The target is a phage tail assembly protein from Morganella, or possibly one domain of it. Its binding site is a largely helical surface, approached here by a 64-residue minibinder with three helices. All the structures and outcomes that follow are computed, and none has been measured in an experiment.

Target sequence: MSIVKFKSPVSLKNGKKITEITITEAMRQAGTLRGLKMWEVATGDVNSMITLLPRVTQPRLSEQEITEMPVECFYQLINEVALFLAPSAPDDETREPAE

Starting binder sequence: SPRAEAAYASLRRFIEILRTELRKSRPPRKIARAKTFVFRVYVPNAGGDKRIEALIREALRILQ

Predicted complex (target, then binder):
């Protein structure tokens, strides 16, 4: 699980503003990427992220909330999602030195 | 740090994706999008780490 602390408050549909959100472990499940192309996810395609982020955020963001958030906050989420694209193995560094 | 190691692993994965997707063709729109992602996501998170900086250079070479 990863917590994103937004640089600007993000407004939810209920009128509440949040300053942080969690990227959940659902991000590690293959089914979470259903309907999405790896290139688009890996390069932060806006439409792909709008589809993906509701599946992996707590509190859950709607597509409308994502499209209306400050762009800097959107990029903070994309940056965090990029870290989950890494192999799920806990320590790839160990495998590299063993060449 | 754990975050730097995650960024390094993510960037290695990103480079693998670039090589796979760009093997058959190199559409200018895909190239431009990948470059934008490198500068918006990986460059700011390099944090002076020489390994990450080297991988950023490699990614940009692939995208040339």
């Amino acid at each position: 699980m990863s917590i994103v602390k937004f640089k600007s408050p993000v407004s939810l549909k209920n009128g509440k503003k949040i300053t942080e959100i969690t990227i959940t472990e659902a991000m590690r499940q293959a089914g979470t990427l259903r309907g999405l192309k790896m290139w688009e996810v890996a390069t932060g395609d806006v439409n792909s992220m709008i589809t993906l982020l509701p599946r992996v955020t707590q509190p859950r963001l709607s597509e409308q909330e994502i499209t209306e958030m400050p762009v800097e906050c959107f990029y903070q989420l994309i940056n965090e999602v990029a870290l989950f694209l890494a192999p799920s193995a806990p320590d790839d560094e160990t495998r590299e030195p063993a060449e | 740090s754990p975050r730097a190691e995650a960024a390094y692993a993510s960037l290695r994965r990103f480079i693998e994706i670039l090589r796979t997707e760009l093997r058959k063709s190199r559409p200018p729109r895909k190239i431009a999008r990948a470059k934008t992602f490198v500068f918006r996501v990986y460059v700011p998170n390099a944090g002076g780490d020489k390994r990450i900086e080297a991988l950023i250079r490699e990614a940009l070479r692939i995208l040339q």

Two stretches of the target form the site. One contributes helical M38, W39, E40, A42 and T43, followed by G44 and D45 in a loop. The other contributes helical Y75, I78, N79, A82, L83 and L85, followed by A86 and P87 in a loop. The binder faces them with its first two helices. All replacements are in the binder, and each variant is built from and compared with the best design so far, called the reference.

We begin with A7R and E21W in helix 1. A7 only grazes target L83, while E21 lies against target W39. The calculation disfavors the variant and cannot place it reliably on the target. Both new side chains are larger, so crowding is plausible, but neither can be singled out.

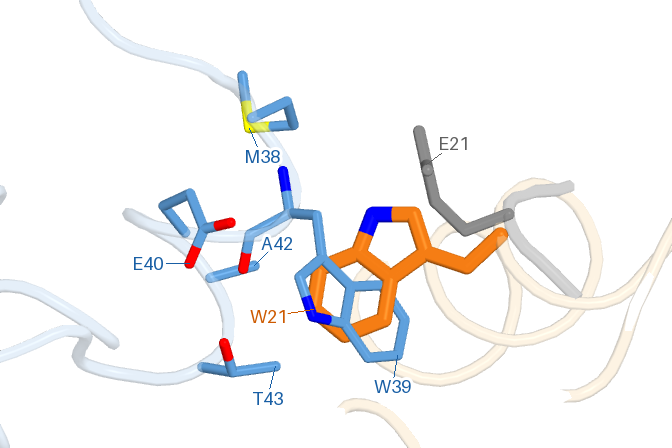
E21W overlaid on the reference pose near target M38, W39 and E40, with the old side chain gray, the new one orange and target residues blue. Here and below, any dashes link polar atoms that lie close in one sampled model; the text goes by what most predictions agree on, which may be fewer bonds.

The next variant combines R3Y and S10H. R3, in the opening loop, forms a salt bridge with target E80 and touches L83, and S10 in helix 1 hydrogen-bonds to the backbone of target A82. Binding is predicted to be weaker, with no dependable pose. Tyrosine cannot supply the charge for the salt bridge, and histidine may be too large to approach the backbone as serine does.

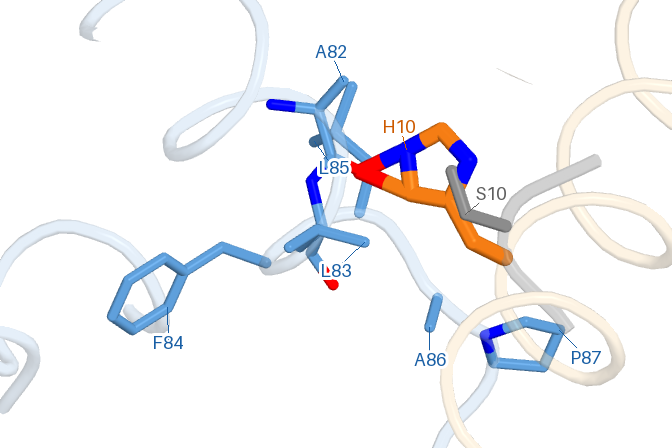
S10H beside the target stretch from A82 to P87.

A6E, F14N and I17K all fall in helix 1. A6 brushes target L83, F14 rests on target A42 and T43, and I17 sits against target M38, W39 and A42. This combination is disfavored by the calculation, and its placement is uncertain. A likely cost is putting an amide and a charge where nonpolar side chains cover a largely hydrophobic patch, since polar groups are expensive to remove from water.

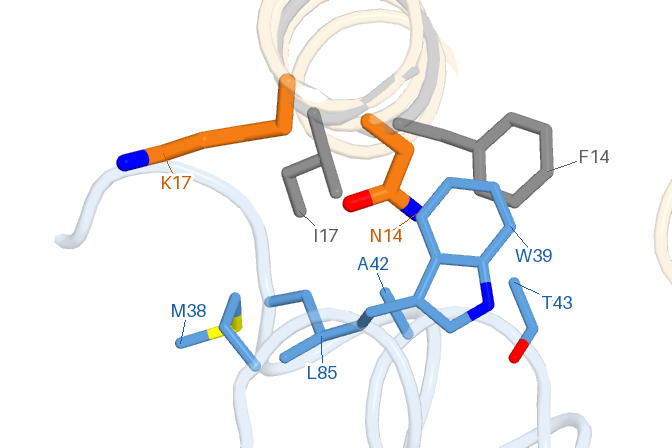
I17K and F14N overlaid on the reference pose, with target M38, W39, A42, T43 and L85.

S10L and A34T alter the serine that bonds to the backbone of target A82 and a helix 2 alanine lying against target W39. The variant is predicted to bind more weakly, and no clear arrangement emerges. Leucine cannot make the serine's side-chain hydrogen bond, and branched threonine may fit poorly against the tryptophan. Either could be responsible.

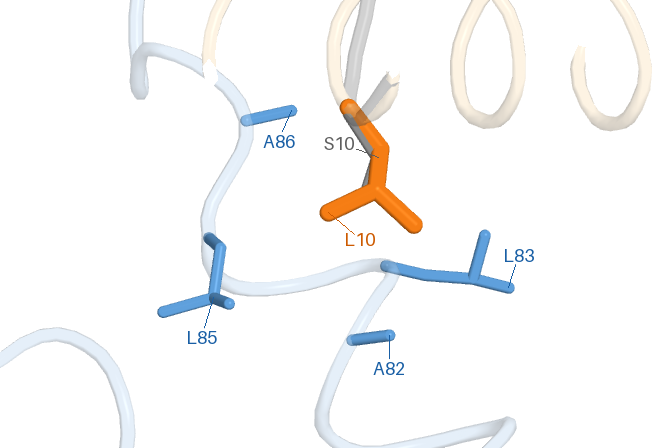
S10L overlaid on the reference pose near target A82, L83, L85 and A86.

Next come R12G, L18R and F37H. R12 has no consistent partner, L18 touches target W39, and F37 in helix 2 spreads across target A42, T43, G44, I78 and A82. The calculation disfavors the set, leaving its pose unresolved, so the starting design remains the reference. Glycine may loosen helix 1, while arginine and histidine bring polarity to positions that probably suit nonpolar side chains.

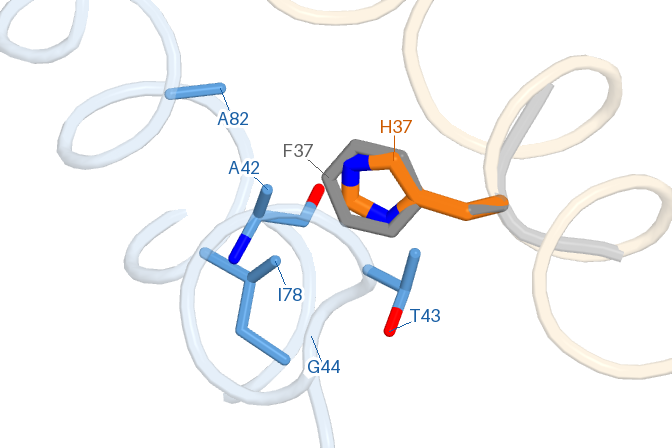
F37H overlaid on the reference pose among target A42, T43, G44, I78 and A82.

Another variant carries L18I, F37I and F39Y. L18 again starts against target W39 and F37 across the middle of the site, while binder F39 in helix 2 makes no regular contact. It is predicted to bind more tightly and becomes the reference, with all three replacements carried forward. I18 stays on target W39, I37 touches only target T43, and binder Y39 remains out of contact. Binder V41 gains target A82 and L83, although F14 loses target T43 and N45 loses its hydrogen bond to target N79. The smaller residue at 37 may let helix 2 settle differently, but this mixed exchange of contacts does not clearly explain the gain.

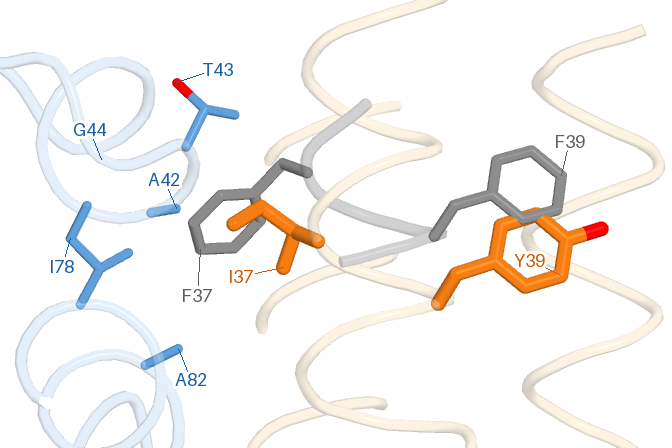
F37I and F39Y with target A42, T43, G44, I78 and A82.

On this background, A6N and E21I change the helix 1 residues that skim target L83 and rest on target W39, respectively. Predicted binding is much weaker, and there is no trustworthy pose to inspect. The flexible glutamate may lie along the tryptophan ring with its charge in water, an arrangement isoleucine cannot copy. Asparagine is also a poorer helix former than alanine.

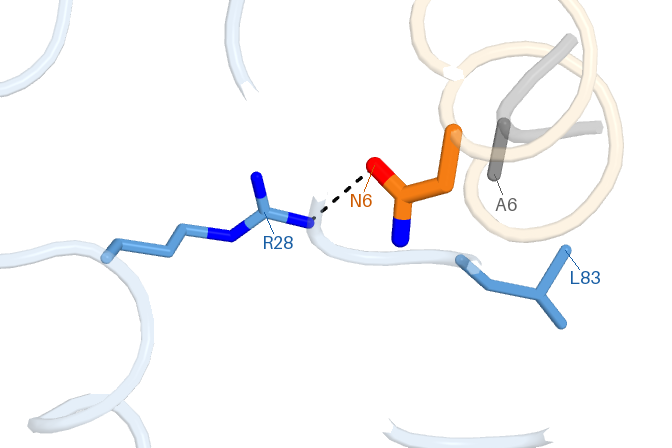
A6N near target R28 and L83.

P2Y and R40K pair a change in the opening loop, where P2 just reaches target E99, with one in helix 2, where R40 lies on target Y75. The calculation favors this variant, and both replacements enter the reference. Y2 finds no lasting partner, while K40 keeps the contact with target Y75 and is joined there by binder T36. Binder R33 gains salt bridges to target E40 and D45, and V41 gives up target A82 and L83. Lysine's slimmer tip may let helix 2 fit better around the tyrosine, though the loop change could also contribute.

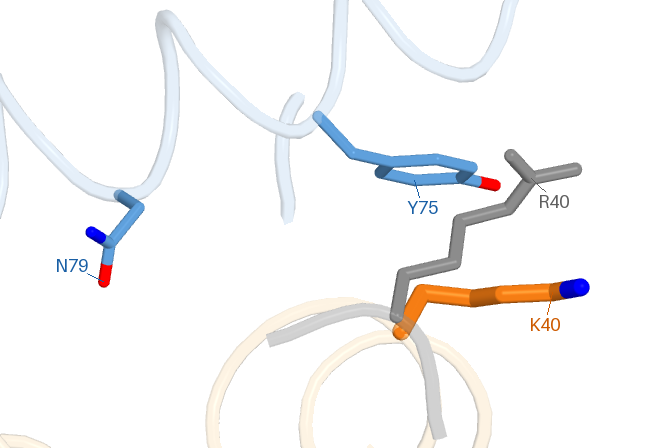
R40K beside target Y75 and N79.

The following variant has A9M and K40R. A9 in helix 1 lightly touches target A86 and P87, and K40 lies on target Y75. Weaker binding is predicted. The binder shifts, with M9 still only skimming the same loop. Binder R13 gains target P87 and V41 regains target A82 and L83, but T36 and I37 leave target Y75, and R33 loses its salt bridge to target D45. The losses along helix 2 seem to outweigh the additions.

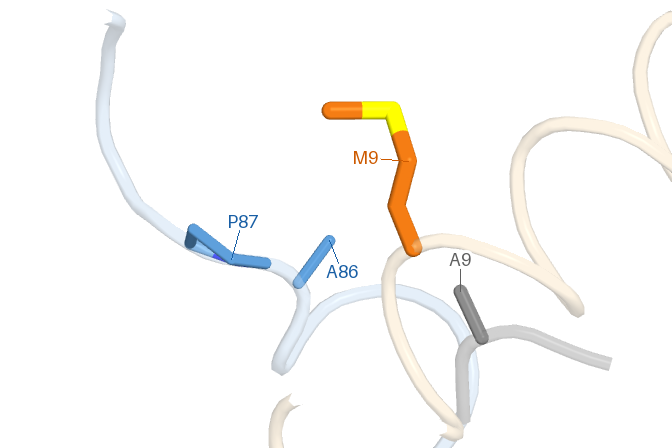
A9M next to target A86 and P87.

K40R is then paired with L11A, changing the lysine on target Y75 and a helix 1 leucine with no regular target contact. The pair is disfavored by the calculation. The pose shifts, R40 stays on target Y75, A11 remains out of contact, and R13 reaches target P87. However, I37 loses target Y75 and R33 loses its salt bridges to target E40 and D45. Arginine may unsettle helix 2, and shortening the leucine may weaken the binder's own packing.

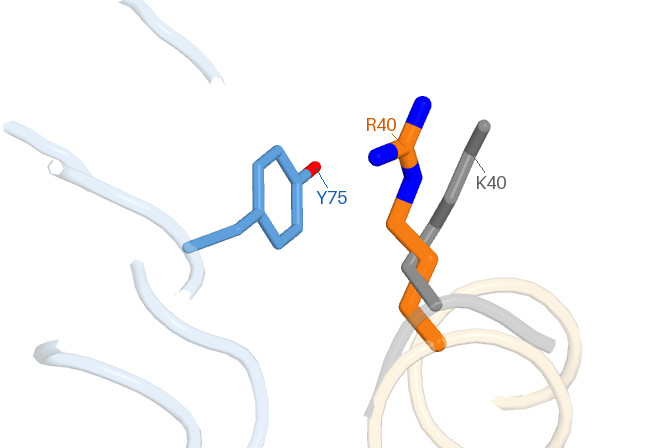
K40R against target Y75.

P27D with K40R combines that same change at target Y75 with the replacement of a loop proline that has no steady partner. This variant is predicted to bind far more weakly. D27 makes no lasting contact and R40 retains target Y75. Binder N45 recovers its hydrogen bond to target N79, but T36 loses target Y75, and I37 loses target Y75 and I78. Every variant restoring arginine thus separates I37 from the tyrosine, which suggests that lysine suits position 40 better. The larger penalty here may reflect the loss of proline's restraint on the loop.

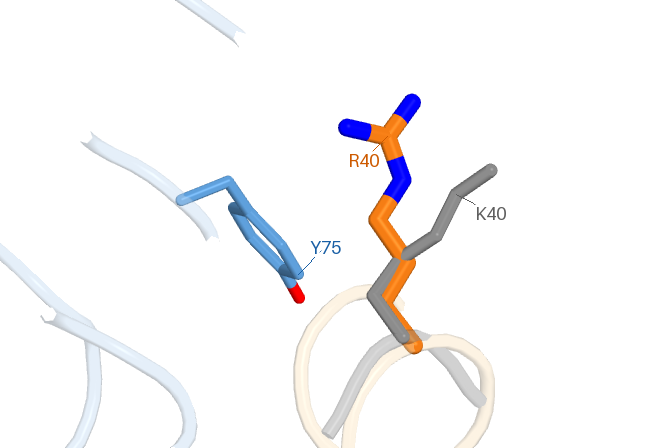
K40R and the neighboring target residue Y75.

R3N and A7M return to the binder's amino end, where R3 forms a salt bridge with target E80 and A7 grazes target L83. The variant is favored by the calculation and becomes the reference. N3 has no persistent contact and V41 loses target I78, but M7 now lies against target L83. Methionine's long, flexible, nonpolar side chain probably covers a surface that alanine can hardly reach. The replacements are not tested apart, but together they show that the salt bridge is dispensable in this setting.

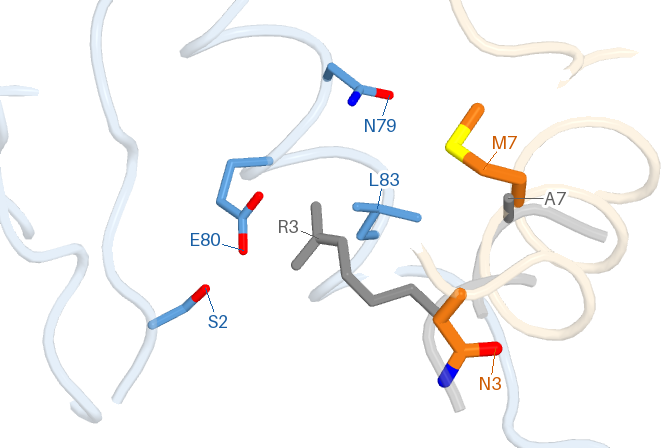
R3N and A7M with target S2, N79, E80 and L83.

Next are R13V, R33G and N45M. In the current reference, R13 in helix 1 hydrogen-bonds to the backbone of target L85 and lies along L85 and P87. R33 in helix 2 touches and hydrogen-bonds to target T43, and loop residue N45 brushes target N79. The calculation strongly disfavors the variant and yields no reliable pose. Neither valine nor glycine can reproduce an arginine's reach or side-chain hydrogen bonds, so both helices probably lose a hold on the target.

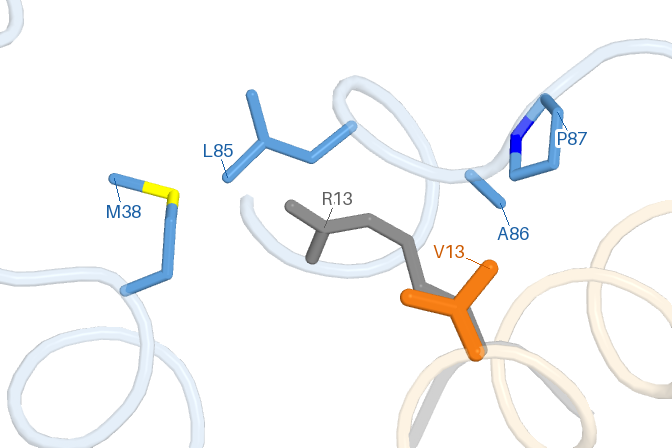
R13V overlaid on the reference pose near target M38, L85, A86 and P87.

K30Y and N45T replace a helix 2 lysine lying against target W39 and the asparagine at the edge of target N79. Binding is predicted to be much weaker, with the placement unresolved. A rigid tyrosine may not fit where lysine can bend along the tryptophan, although threonine could also disturb the loop after helix 2.

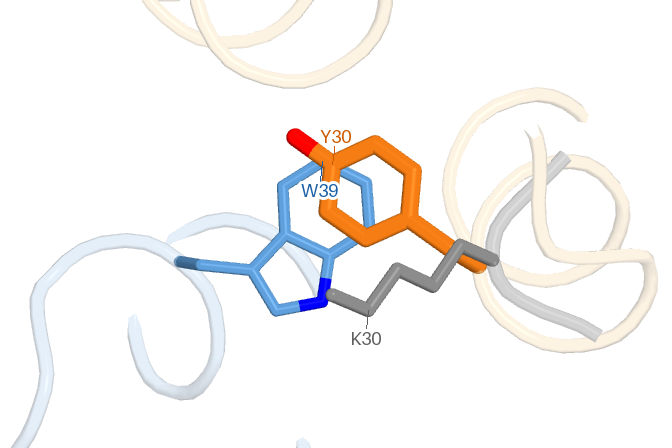
K30Y overlaid on the reference pose beside target W39.

K30R, I37Y and I62L come together. K30 contacts target W39, I37 now touches target T43, Y75 and I78, and I62 in helix 3 has no regular target contact. The set is strongly disfavored by the calculation, and no convincing complex forms. Tyrosine may be too bulky at 37, which would agree with phenylalanine and histidine there also belonging to less favored designs. That position never changes alone, however, so this remains an inference.

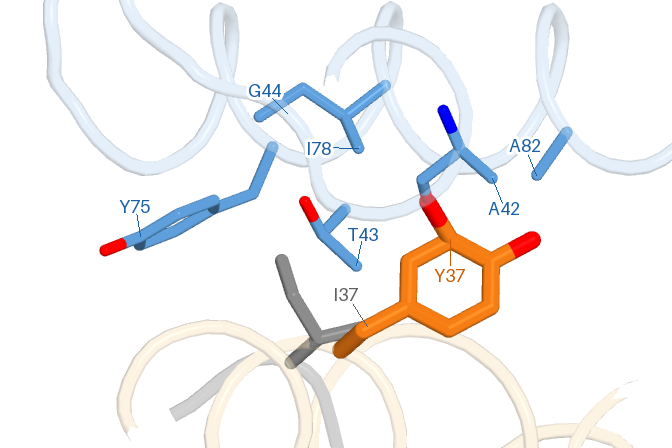
I37Y among target A42, T43, G44, Y75, I78 and A82.

E21K and N45Y change the glutamate on target W39 and the asparagine that skims target N79. The prediction is for far weaker binding, without a dependable pose. Reversing the charge at 21 could create repulsion with binder K30, which touches the same tryptophan, while the larger residue at 45 may carry its own cost.

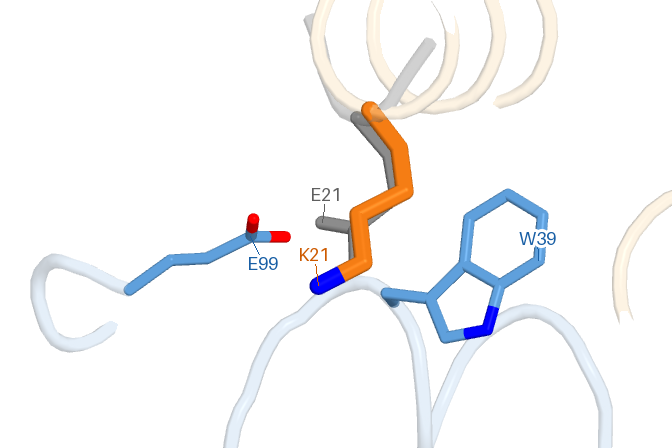
E21K with target W39 and E99.

Another combination is A6Q, A34T and Y42R. A6 lightly touches target L83, A34 sits against target W39, and binder Y42 in helix 2 just reaches target A82. The calculation disfavors it by a wide margin and leaves its position uncertain. Both variants containing A34T fare poorly, consistent with little room beside the tryptophan, though each includes other changes.

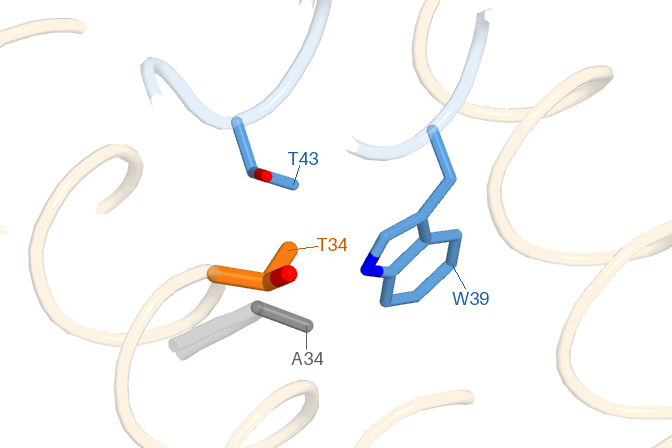
A34T near target W39 and T43.

A6L and E21K replace the alanine at the edge of target L83 and the glutamate against target W39. This variant is predicted to bind much more weakly and cannot be placed with confidence. Tryptophan, isoleucine and lysine at 21 all appear in disfavored variants, as does every replacement of A6. Both original residues may therefore suit their surroundings, although their separate contributions are unknown.

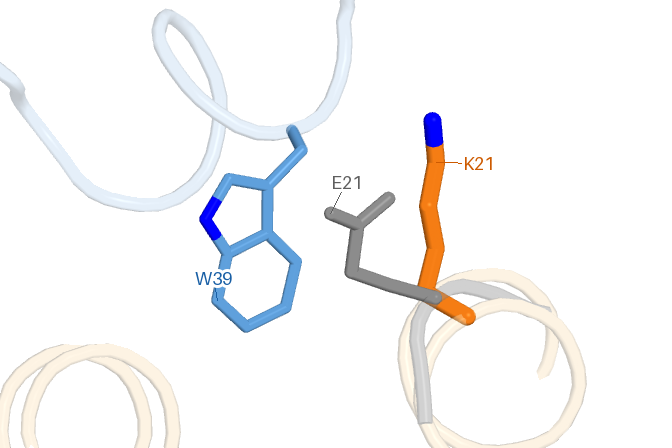
E21K overlaid on the reference pose beside target W39.

The best design overall is the reference established by R3N and A7M, which also carries P2Y, L18I, F37I, F39Y and R40K. It is predicted to bind far more tightly than the starting design, and its interface is modelled with confidence.

Final binder sequence: SYNAEAMYASLRRFIEIIRTELRKSRPPRKIARAKTIVYKVYVPNAGGDKRIEALIREALRILQ

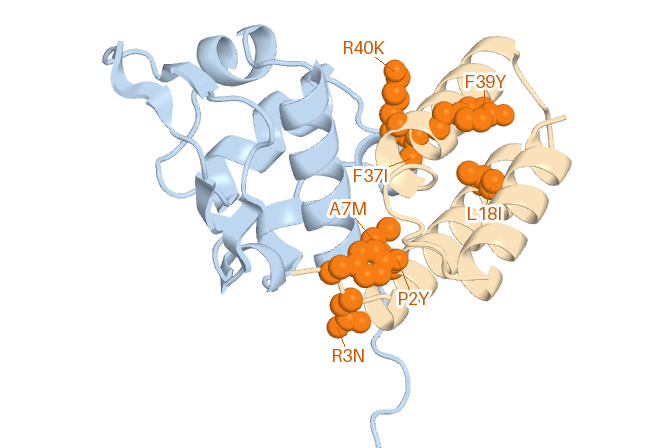
The whole final complex, with the target pale blue, the binder pale orange and the side chains that differ from the start as orange spheres.

The predictions favor a binder that surrounds the target's two aromatic residues at this site, W39 and Y75. Target W39 is met by nonpolar I17 and I18, small A34 and the flexible chains of E21 and K30, while binder F14 and I17 cover neighboring target A42. Target Y75 is met by T36, I37, K40 and V41 from helix 2, with an apparent preference for an aliphatic residue at 37 and lysine over arginine at 40. Around these patches, the favored design places a long nonpolar side chain at 7 against target L83, and arginines at 13 and 33 that hydrogen-bond to the target's L85 backbone and T43.

Because the replacements always come in groups, these preferences are inferred from combinations. With that limit, the predictions argue against polar residues at binder positions 14, 17 and 18, aromatic rings at 30 or 37, added bulk at 6, 10 or 34, replacing the glutamate at 21, and shortening the arginines at 13 and 33.